# Side-chain swaps in a minibinder for a Sulfitobacter protein

The target is a response regulatory domain-containing protein from Sulfitobacter: MTKIHVLLAEKDDLVTTDLAVELENSGLTVSAMTNSCVSALKMIDENSLDFALLNVELQDGASYPVAKRLKALGIPFVFFTSFEKSEIDLEFQDVPRLAKPQAPRLVADFVAGLLNSLAENPAHSAKTKGSEHWRLNPSS

The starting design is a 66-residue minibinder: DRWLENAARQLGLSVDEFQASSRIRAPYRARDDDIYKLVFYRDPDGTERALMFDEDGNLLTEIELQ

Co-folded model of the target and the binder:
């Protein structure tokens, strides 16, 4: 079974800890966990990451520098945020958005389900009509 | 059937509307034997969403994909 390595960037340390536990329990590997853009950027450079779950706001400001770096590296990510689509910078409005509030367990189980479905779903979904071309982050 | 009727109701849709706008994935098992069903749903404006339902058809959470 291939491990999925996740960056978790959340502003509130208690929320971060709860989400990390739930992500691990859902079968993901939290390889990097932080509450700041500065630290997140360093961790992206220091770790082999498959996915990221980002708050739009971190302790040192908006996470857009982190999102930009992830896009440049082709690492898929989603926002977990109370921001509406229109409140997010135009450059990042195509990023999938999971709305707050939501229970950490449901967030983790949902994210794990999505990632496993996208990794293991070539023929299973294609048996319906049309192709399933869901991308977590379109290439730019 | 009962799952499908409840899931469509959660979205304010008829069963026919829900089926026409959705790709329903096979159920998956999570921790503690929780069973979820993942559905990819297209809004009339073309926005894609991924929806997670429980085994009774209650909508648990969703994510906008575009």
């Amino acid at each position: 079974m291939t491990k999925i390595h996740v960056l978790l960037a959340e502003k509130d340390d208690l929320v971060t800890t709860d989400l990390a536990v739930e992500l691990e329990n859902s079968g993901l590997t939290v390889s990097a966990m932080t509450n700041s853009c500065v630290s997140a950027l360093k961790m992206i450079d220091e770790n082999s990451l498959d996915f990221a779950l980002l708050n739009v706001e971190l302790q040192d400001g908006a996470s857009y520098p982190v999102a930009k770096r992830l896009k440049a590296l082709g690492i898929p990510f989603v926002f977990f945020t109370s921001f509406e689509k229109s409140e997010i910078d135009l450059e990042f409005q195509d990023v999938p958005r999971l709305a707050k509030p939501q229970a950490p367990r449901l967030v983790a189980d949902f994210v794990a389900g999505l990632l496993n479905s996208l990794a293991e779903n070539p023929a299973h979904s294609a048996k319906t009509k049309g192709s399933e071309h869901w991308r977590l982050n379109p290439s730019s | 059937d009962r799952w499908l009727e409840n899931a469509a109701r959660q979205l304010g849709l008829s069963v026919d509307e829900f089926q026409a706008s959705s790709r329903i994935r096979a159920p998956y098992r999570a921790r503690d034997d929780d069973i979820y069903k993942l559905v990819f749903y297209r809004d009339p404006d073309g926005t894609e969403r991924a929806l997670m339902f429980d085994e009774d058809g209650n909508l648990l959470t969703e994510i906008e994909l575009q």

The site centers on a target helix bearing hydrophobic Leu106, Phe110 and Leu114, small Gly113, and charged Arg105 and Asp109. Around it lie the target's Glu22, Pro96 to Leu98, Gln102 and Trp134. The binder meets this surface mainly with its strands.

All structures and outcomes here are computed predictions, and none is confirmed by experiment. Each mutant is made from, and compared with, the best design so far, called the parent sequence.

## 1. Positions 40 and 48

Problem: What follows from changing the binder's phenylalanine 40 to leucine and glutamate 48 to arginine?

Solution: Predicted binding is reduced, so the parent sequence stays. On strand 3, Leu40 keeps the phenylalanine's contact with target Trp134 but loses target Leu114. On strand 4, Arg48 trades packing and a hydrogen bond with Trp134 for a salt bridge to target Glu132. Either swap could be responsible.

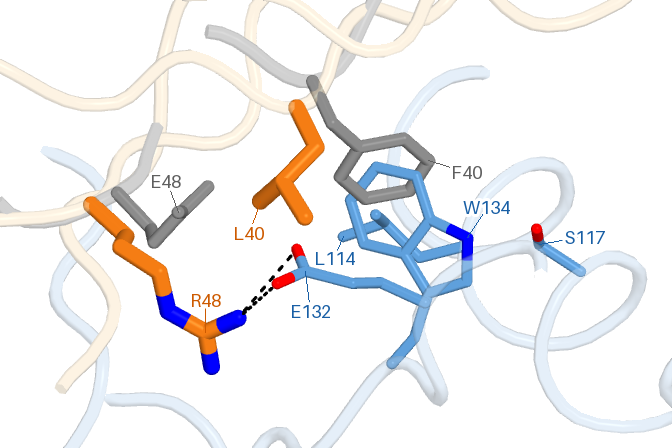
Phenylalanine 40 to leucine and glutamate 48 to arginine, with old side chains gray, new ones orange, and target Leu114, Glu132 and Trp134 blue. In every panel, a dashed line is a polar contact in that particular model; some don't hold up in repeat predictions, and the text doesn't count them.

## 2. Position 62

Problem: How does glutamate 62 to arginine, on strand 5, fare?

Solution: The swap reduces predicted binding and is dropped. Both side chains only graze target Leu98 and Phe110, so the local contacts explain little. Elsewhere, binder Phe40 and Leu65 lose target Trp134, which may outweigh a new contact between binder Ile63 and target Leu114.

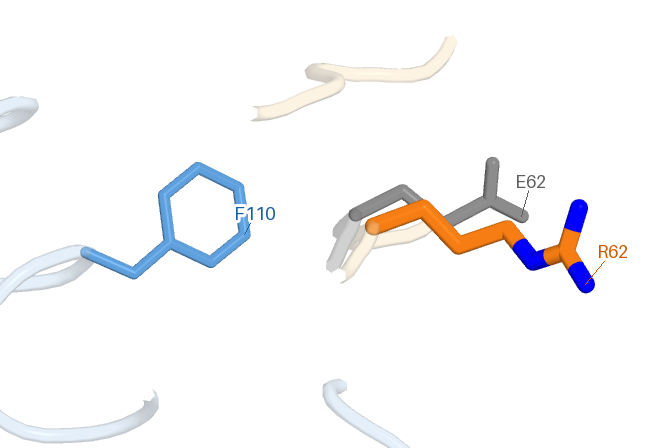
Glutamate 62 to arginine, with target Phe110.

## 3. Position 60

Problem: What is the effect of leucine 60 to phenylalanine, on strand 5?

Solution: Predicted binding is greatly reduced, and the leucine stays. Binder Leu60 rests against target Leu106 and makes a backbone hydrogen bond to target Gln102. The mutant cannot be placed reliably on the target, so a poor fit for the larger ring is only a guess.

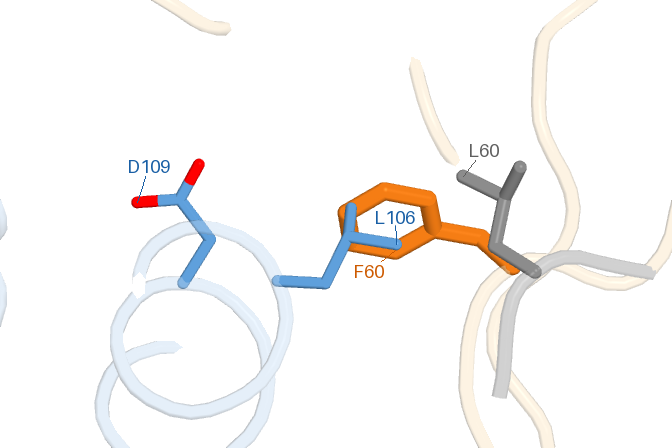
Leucine 60 to phenylalanine, overlaid on the parent's pose, with target Leu106 and Asp109.

## 4. Position 31

Problem: Strand 2 receives arginine 31 to methionine. What happens?

Solution: A large reduction in predicted binding rules this mutant out. Binder Arg31 forms salt bridges with target Glu22 and Asp109, hydrogen-bonds to the Glu22 backbone, and lies against target Asn25 and Arg105. The mutant yields no dependable structure of the complex, plausibly because uncharged methionine cannot replace those polar links.

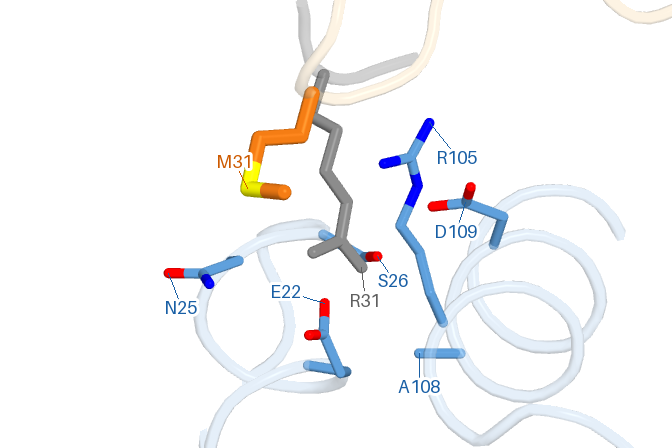
Arginine 31 to methionine, with target Glu22, Asn25, Arg105 and Asp109.

## 5. Position 61

Problem: What does threonine 61 to isoleucine do on strand 5?

Solution: Predicted binding is improved, and this mutant becomes the parent sequence. Binder Thr61 hydrogen-bonds to target Gln102 and touches target Phe110. Isoleucine gives up the bond but packs against both residues and target Leu106, suggesting that its branched hydrocarbon shape suits this patch. Other contacts shift too: binder Ala30 gains target Asp109, while binder Leu60 loses target Leu106.

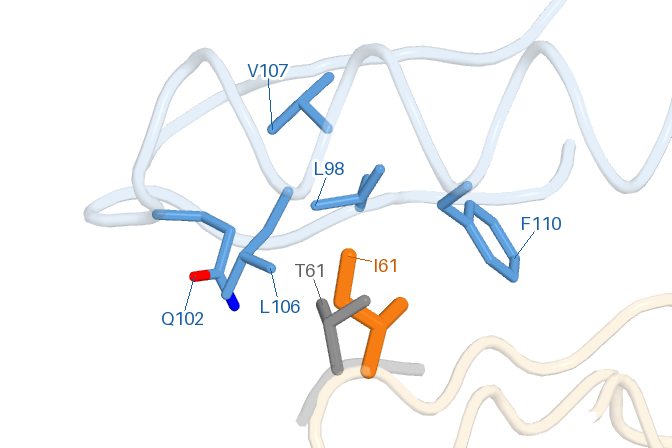
Threonine 61 to isoleucine, with target Gln102, Leu106 and Phe110.

## 6. Position 48

Problem: How does glutamate 48 to arginine fare alone?

Solution: It leaves predicted binding essentially unchanged and is not kept. In this parent sequence, Glu48 has no lasting target contact, and arginine merely brushes target Asn137 and Pro138. This casts suspicion on the position 40 swap in the first mutant, although the two parent sequences differ.

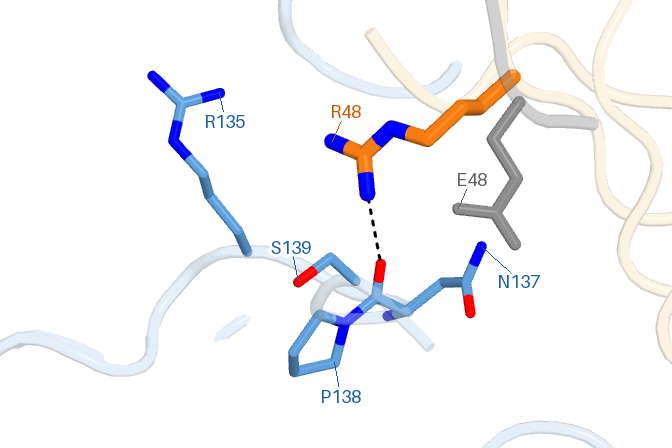
Glutamate 48 to arginine, with target Asn137 and Pro138.

## 7. Position 42

Problem: What comes of arginine 42 to tyrosine, on strand 3?

Solution: Predicted binding is about the same, so the arginine remains. Binder Arg42 has no consistent partner on the target, and tyrosine only skims target Thr128 and Lys129. The position appears peripheral to the interface.

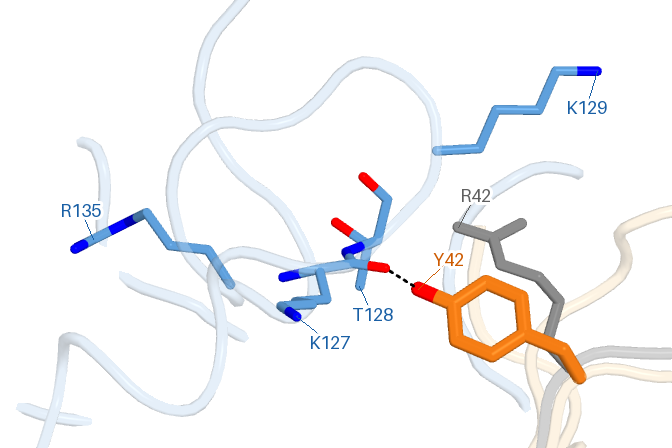
Arginine 42 to tyrosine, with target Thr128 and Lys129.

## 8. Position 38

Problem: Strand 3 receives leucine 38 to alanine. What is the result?

Solution: The swap sharply reduces predicted binding and is discarded. Binder Leu38 sits against target Phe110 and Leu114, on the hydrophobic face of the helix. Alanine's methyl group is probably too short to cover them, though the mutant's placement is too uncertain to show this.

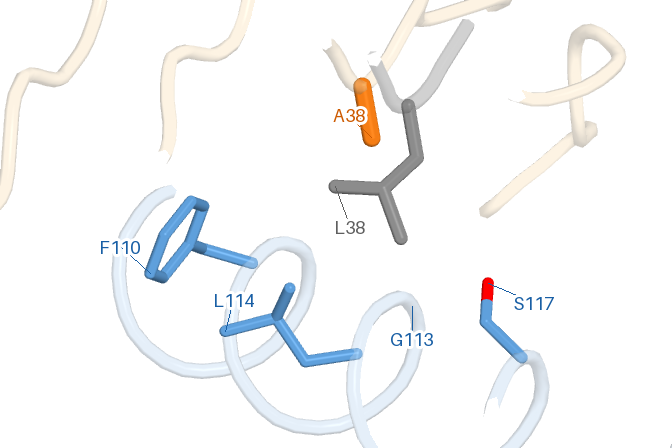
Leucine 38 to alanine, with target Phe110, Gly113 and Leu114.

## 9. Position 50

Problem: What does alanine 50 to leucine do on strand 4?

Solution: With predicted binding roughly unchanged, the parent sequence stands. Binder Ala50 touches target Phe110, and leucine also reaches target Leu114. However, binder Phe40 loses target Leu114, Ser117 and Trp134 while picking up Pro138, so gains and losses may cancel.

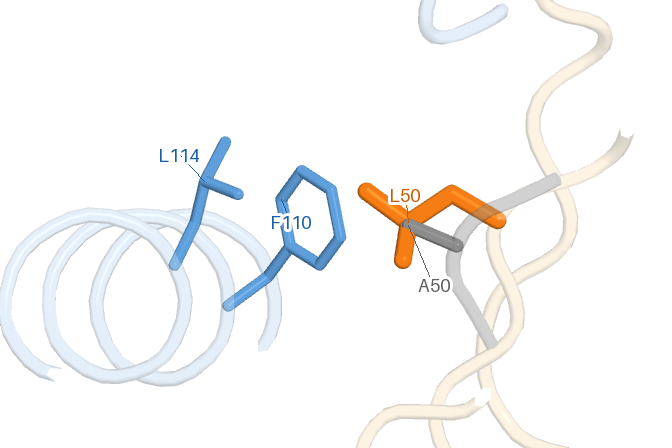
Alanine 50 to leucine, with target Phe110 and Leu114.

## 10. Positions 37 and 66

Problem: How do lysine 37 to arginine and glutamine 66 to asparagine fare together?

Solution: The pair improves predicted binding, and both swaps are carried forward. On strand 3, neither lysine nor arginine holds a contact with the target. At the binder's tail, Gln66 packs against target Asp94, which the shorter asparagine hardly reaches. These contacts do not explain the gain, and neither swap can be credited alone.

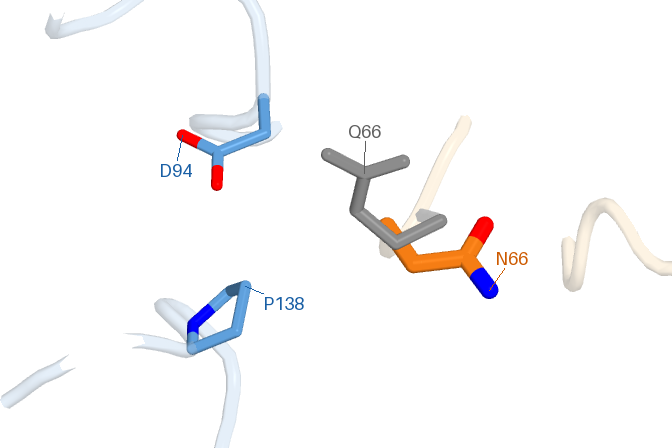
Glutamine 66 to asparagine, with target Asp94 and Pro138.

## 11. Position 65

Problem: What follows from leucine 65 to phenylalanine, in the binder's tail?

Solution: Predicted binding is reduced, so Leu65 is retained. The leucine contacts target Pro96, and phenylalanine keeps that contact while adding target Trp134. The cause of the loss is unclear, but an added contact evidently need not help.

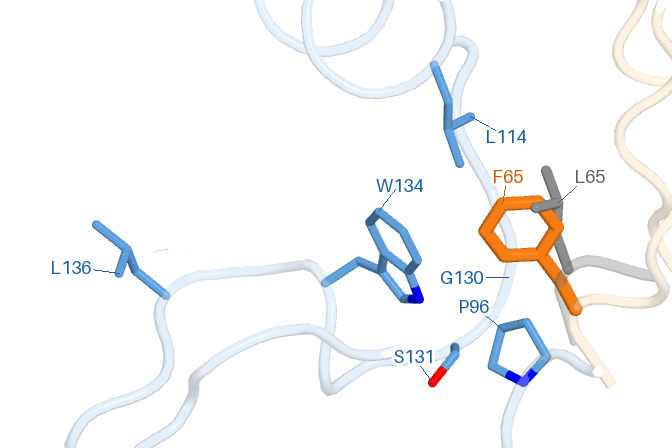
Leucine 65 to phenylalanine, with target Pro96 and Trp134.

## 12. Position 61

Problem: What is the effect of isoleucine 61 to glutamine?

Solution: This mutant shows reduced predicted binding and is set aside. Binder Ile61 nestles among target Leu98, Gln102, Leu106 and Phe110, whereas glutamine keeps only Leu98 and Phe110. Binder Tyr36 also loses target Leu106. A polar amide seems ill suited to this largely hydrophobic patch.

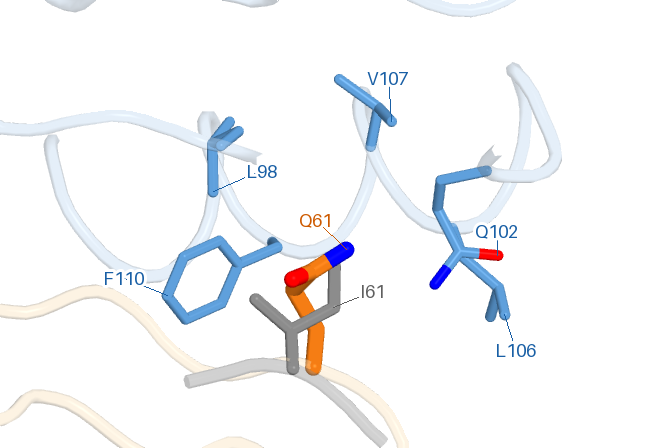
Isoleucine 61 to glutamine, with target Leu98, Gln102, Leu106 and Phe110.

## 13. Positions 61 and 65

Problem: A mutant combines isoleucine 61 to leucine with leucine 65 to methionine. How does it compare?

Solution: Predicted binding is reduced, and neither swap is kept. Binder Leu61 retains the isoleucine's partners and adds target Val107, while binder Met65 exchanges target Pro96 for Trp134. Binder Tyr36 again loses target Leu106. The altered branching at 61 or the lost proline contact could matter, but the effects cannot be separated.

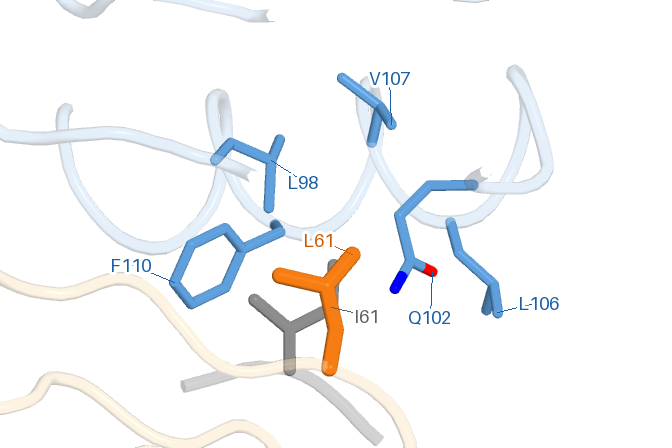
Isoleucine 61 to leucine, with target Leu98, Leu106, Val107 and Phe110.

## 14. Positions 36 and 63

Problem: What happens with tyrosine 36 to lysine plus isoleucine 63 to phenylalanine?

Solution: Together they greatly reduce predicted binding, leaving the parent sequence in place. On strand 3, Tyr36 lies against target Leu106 and Asp109 and hydrogen-bonds to the latter, whereas lysine offers only a salt bridge to Asp109. On strand 5, Phe63 keeps target Arg97, Leu98 and Phe110 and adds Val78 and Pro96. Binder Arg31 also loses its hydrogen bond to the backbone of target Glu22. Lost tyrosine packing, added bulk at 63, or both may be responsible.

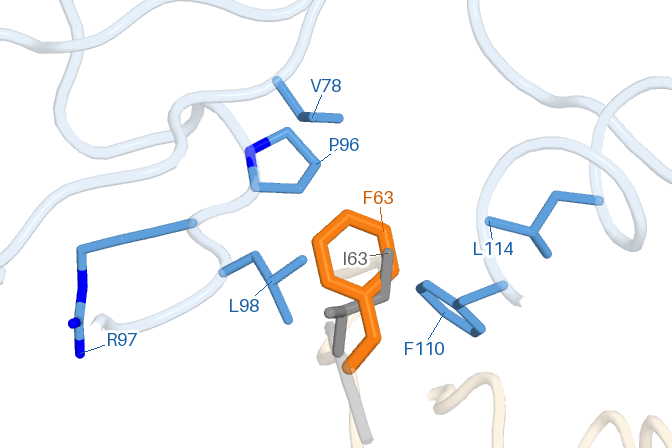
Isoleucine 63 to phenylalanine, with target Val78, Pro96, Arg97, Leu98 and Phe110.

## 15. Position 34

Problem: How does aspartate 34 to valine, on strand 3, fare?

Solution: Predicted binding is improved, so Val34 joins the parent sequence. Binder Asp34 forms a salt bridge with target Arg105 but also sits near the negative charge of target Asp109. Valine scarcely meets Arg105, so relief from repulsion may outweigh the lost bridge. New packing of binder Tyr28 against target Ala112 and Asn116 could also contribute, although binder Leu38 loses target Phe110.

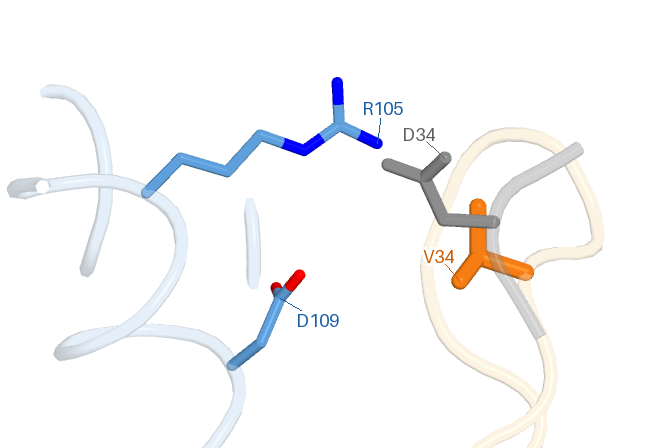
Aspartate 34 to valine, with target Arg105 and Asp109.

## 16. Positions 40 and 66

Problem: What comes of phenylalanine 40 to isoleucine with asparagine 66 to tyrosine?

Solution: The combination reduces predicted binding and is dropped. Binder Ile40 contacts target Trp134 instead of Leu114, while binder Tyr66 lies against target Asp94 and Pro138, where asparagine only grazes Asp94. As in the first mutant, a smaller residue at 40 loses target Leu114, a plausible cause that neither mutant isolates.

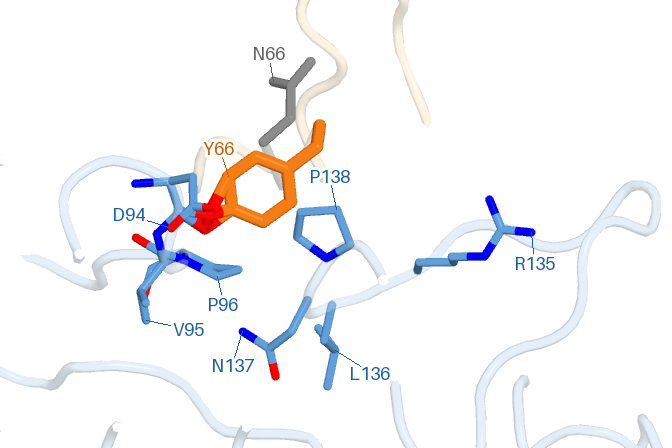
Asparagine 66 to tyrosine, with target Asp94 and Pro138.

## 17. Position 38

Problem: What does leucine 38 to phenylalanine do?

Solution: The swap improves predicted binding and is kept. In this parent sequence, Leu38 touches target Gly113 and Leu114. Phenylalanine holds both and also reaches target Phe110, although binder Ala50 loses that residue. Glycine has no side chain, which probably leaves room for the ring, and a preference for bulk fits the earlier alanine result.

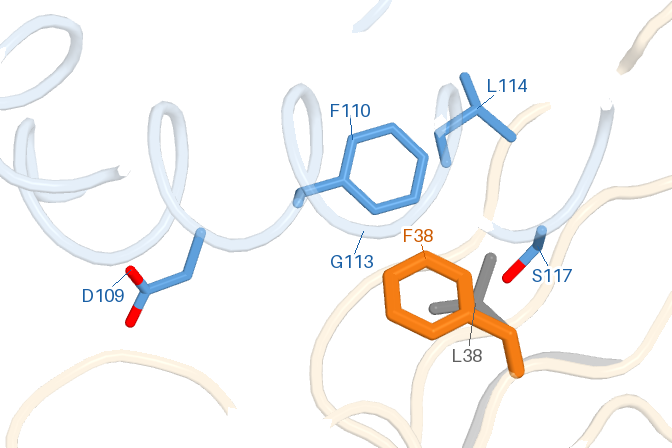
Leucine 38 to phenylalanine, with target Phe110, Gly113 and Leu114.

## What this target wants

The best design is mutant 17, whose predicted binding is greatly improved over the start and whose interface is modelled with confidence. It carries aspartate 34 to valine, lysine 37 to arginine, leucine 38 to phenylalanine, threonine 61 to isoleucine and glutamine 66 to asparagine.

Its sequence is: DRWLENAARQLGLSVDEFQASSRIRAPYRARDDVIYRFVFYRDPDGTERALMFDEDGNLLIEIELN

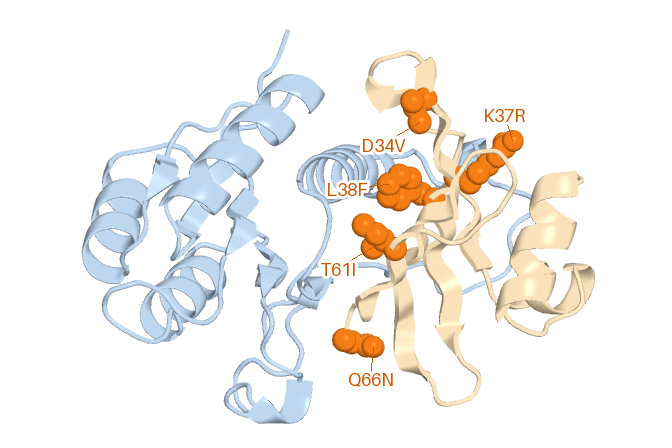
The final complex, with the target pale blue, the binder pale orange, and side chains that differ from the start as orange spheres.

The predictions favor well-fitted hydrophobic cover for the target helix. Binder position 38 does best with a large aromatic side chain over target Phe110, Gly113 and Leu114, and position 61 with isoleucine against target Leu98, Leu106 and Phe110. Leucine is preferred to phenylalanine at binder positions 60 and 65. Binder Tyr36, Phe40 and Ile63 also look worth keeping, though that evidence comes only from paired swaps.

At the charged edge of the site, the predictions favor arginine at binder position 31, bridging target Glu22 and Asp109, and neutral valine over aspartate at 34. They argue against removing that arginine, placing a negative charge beside target Asp109, shrinking binder position 38, making 61 polar or reversing the charge at 62.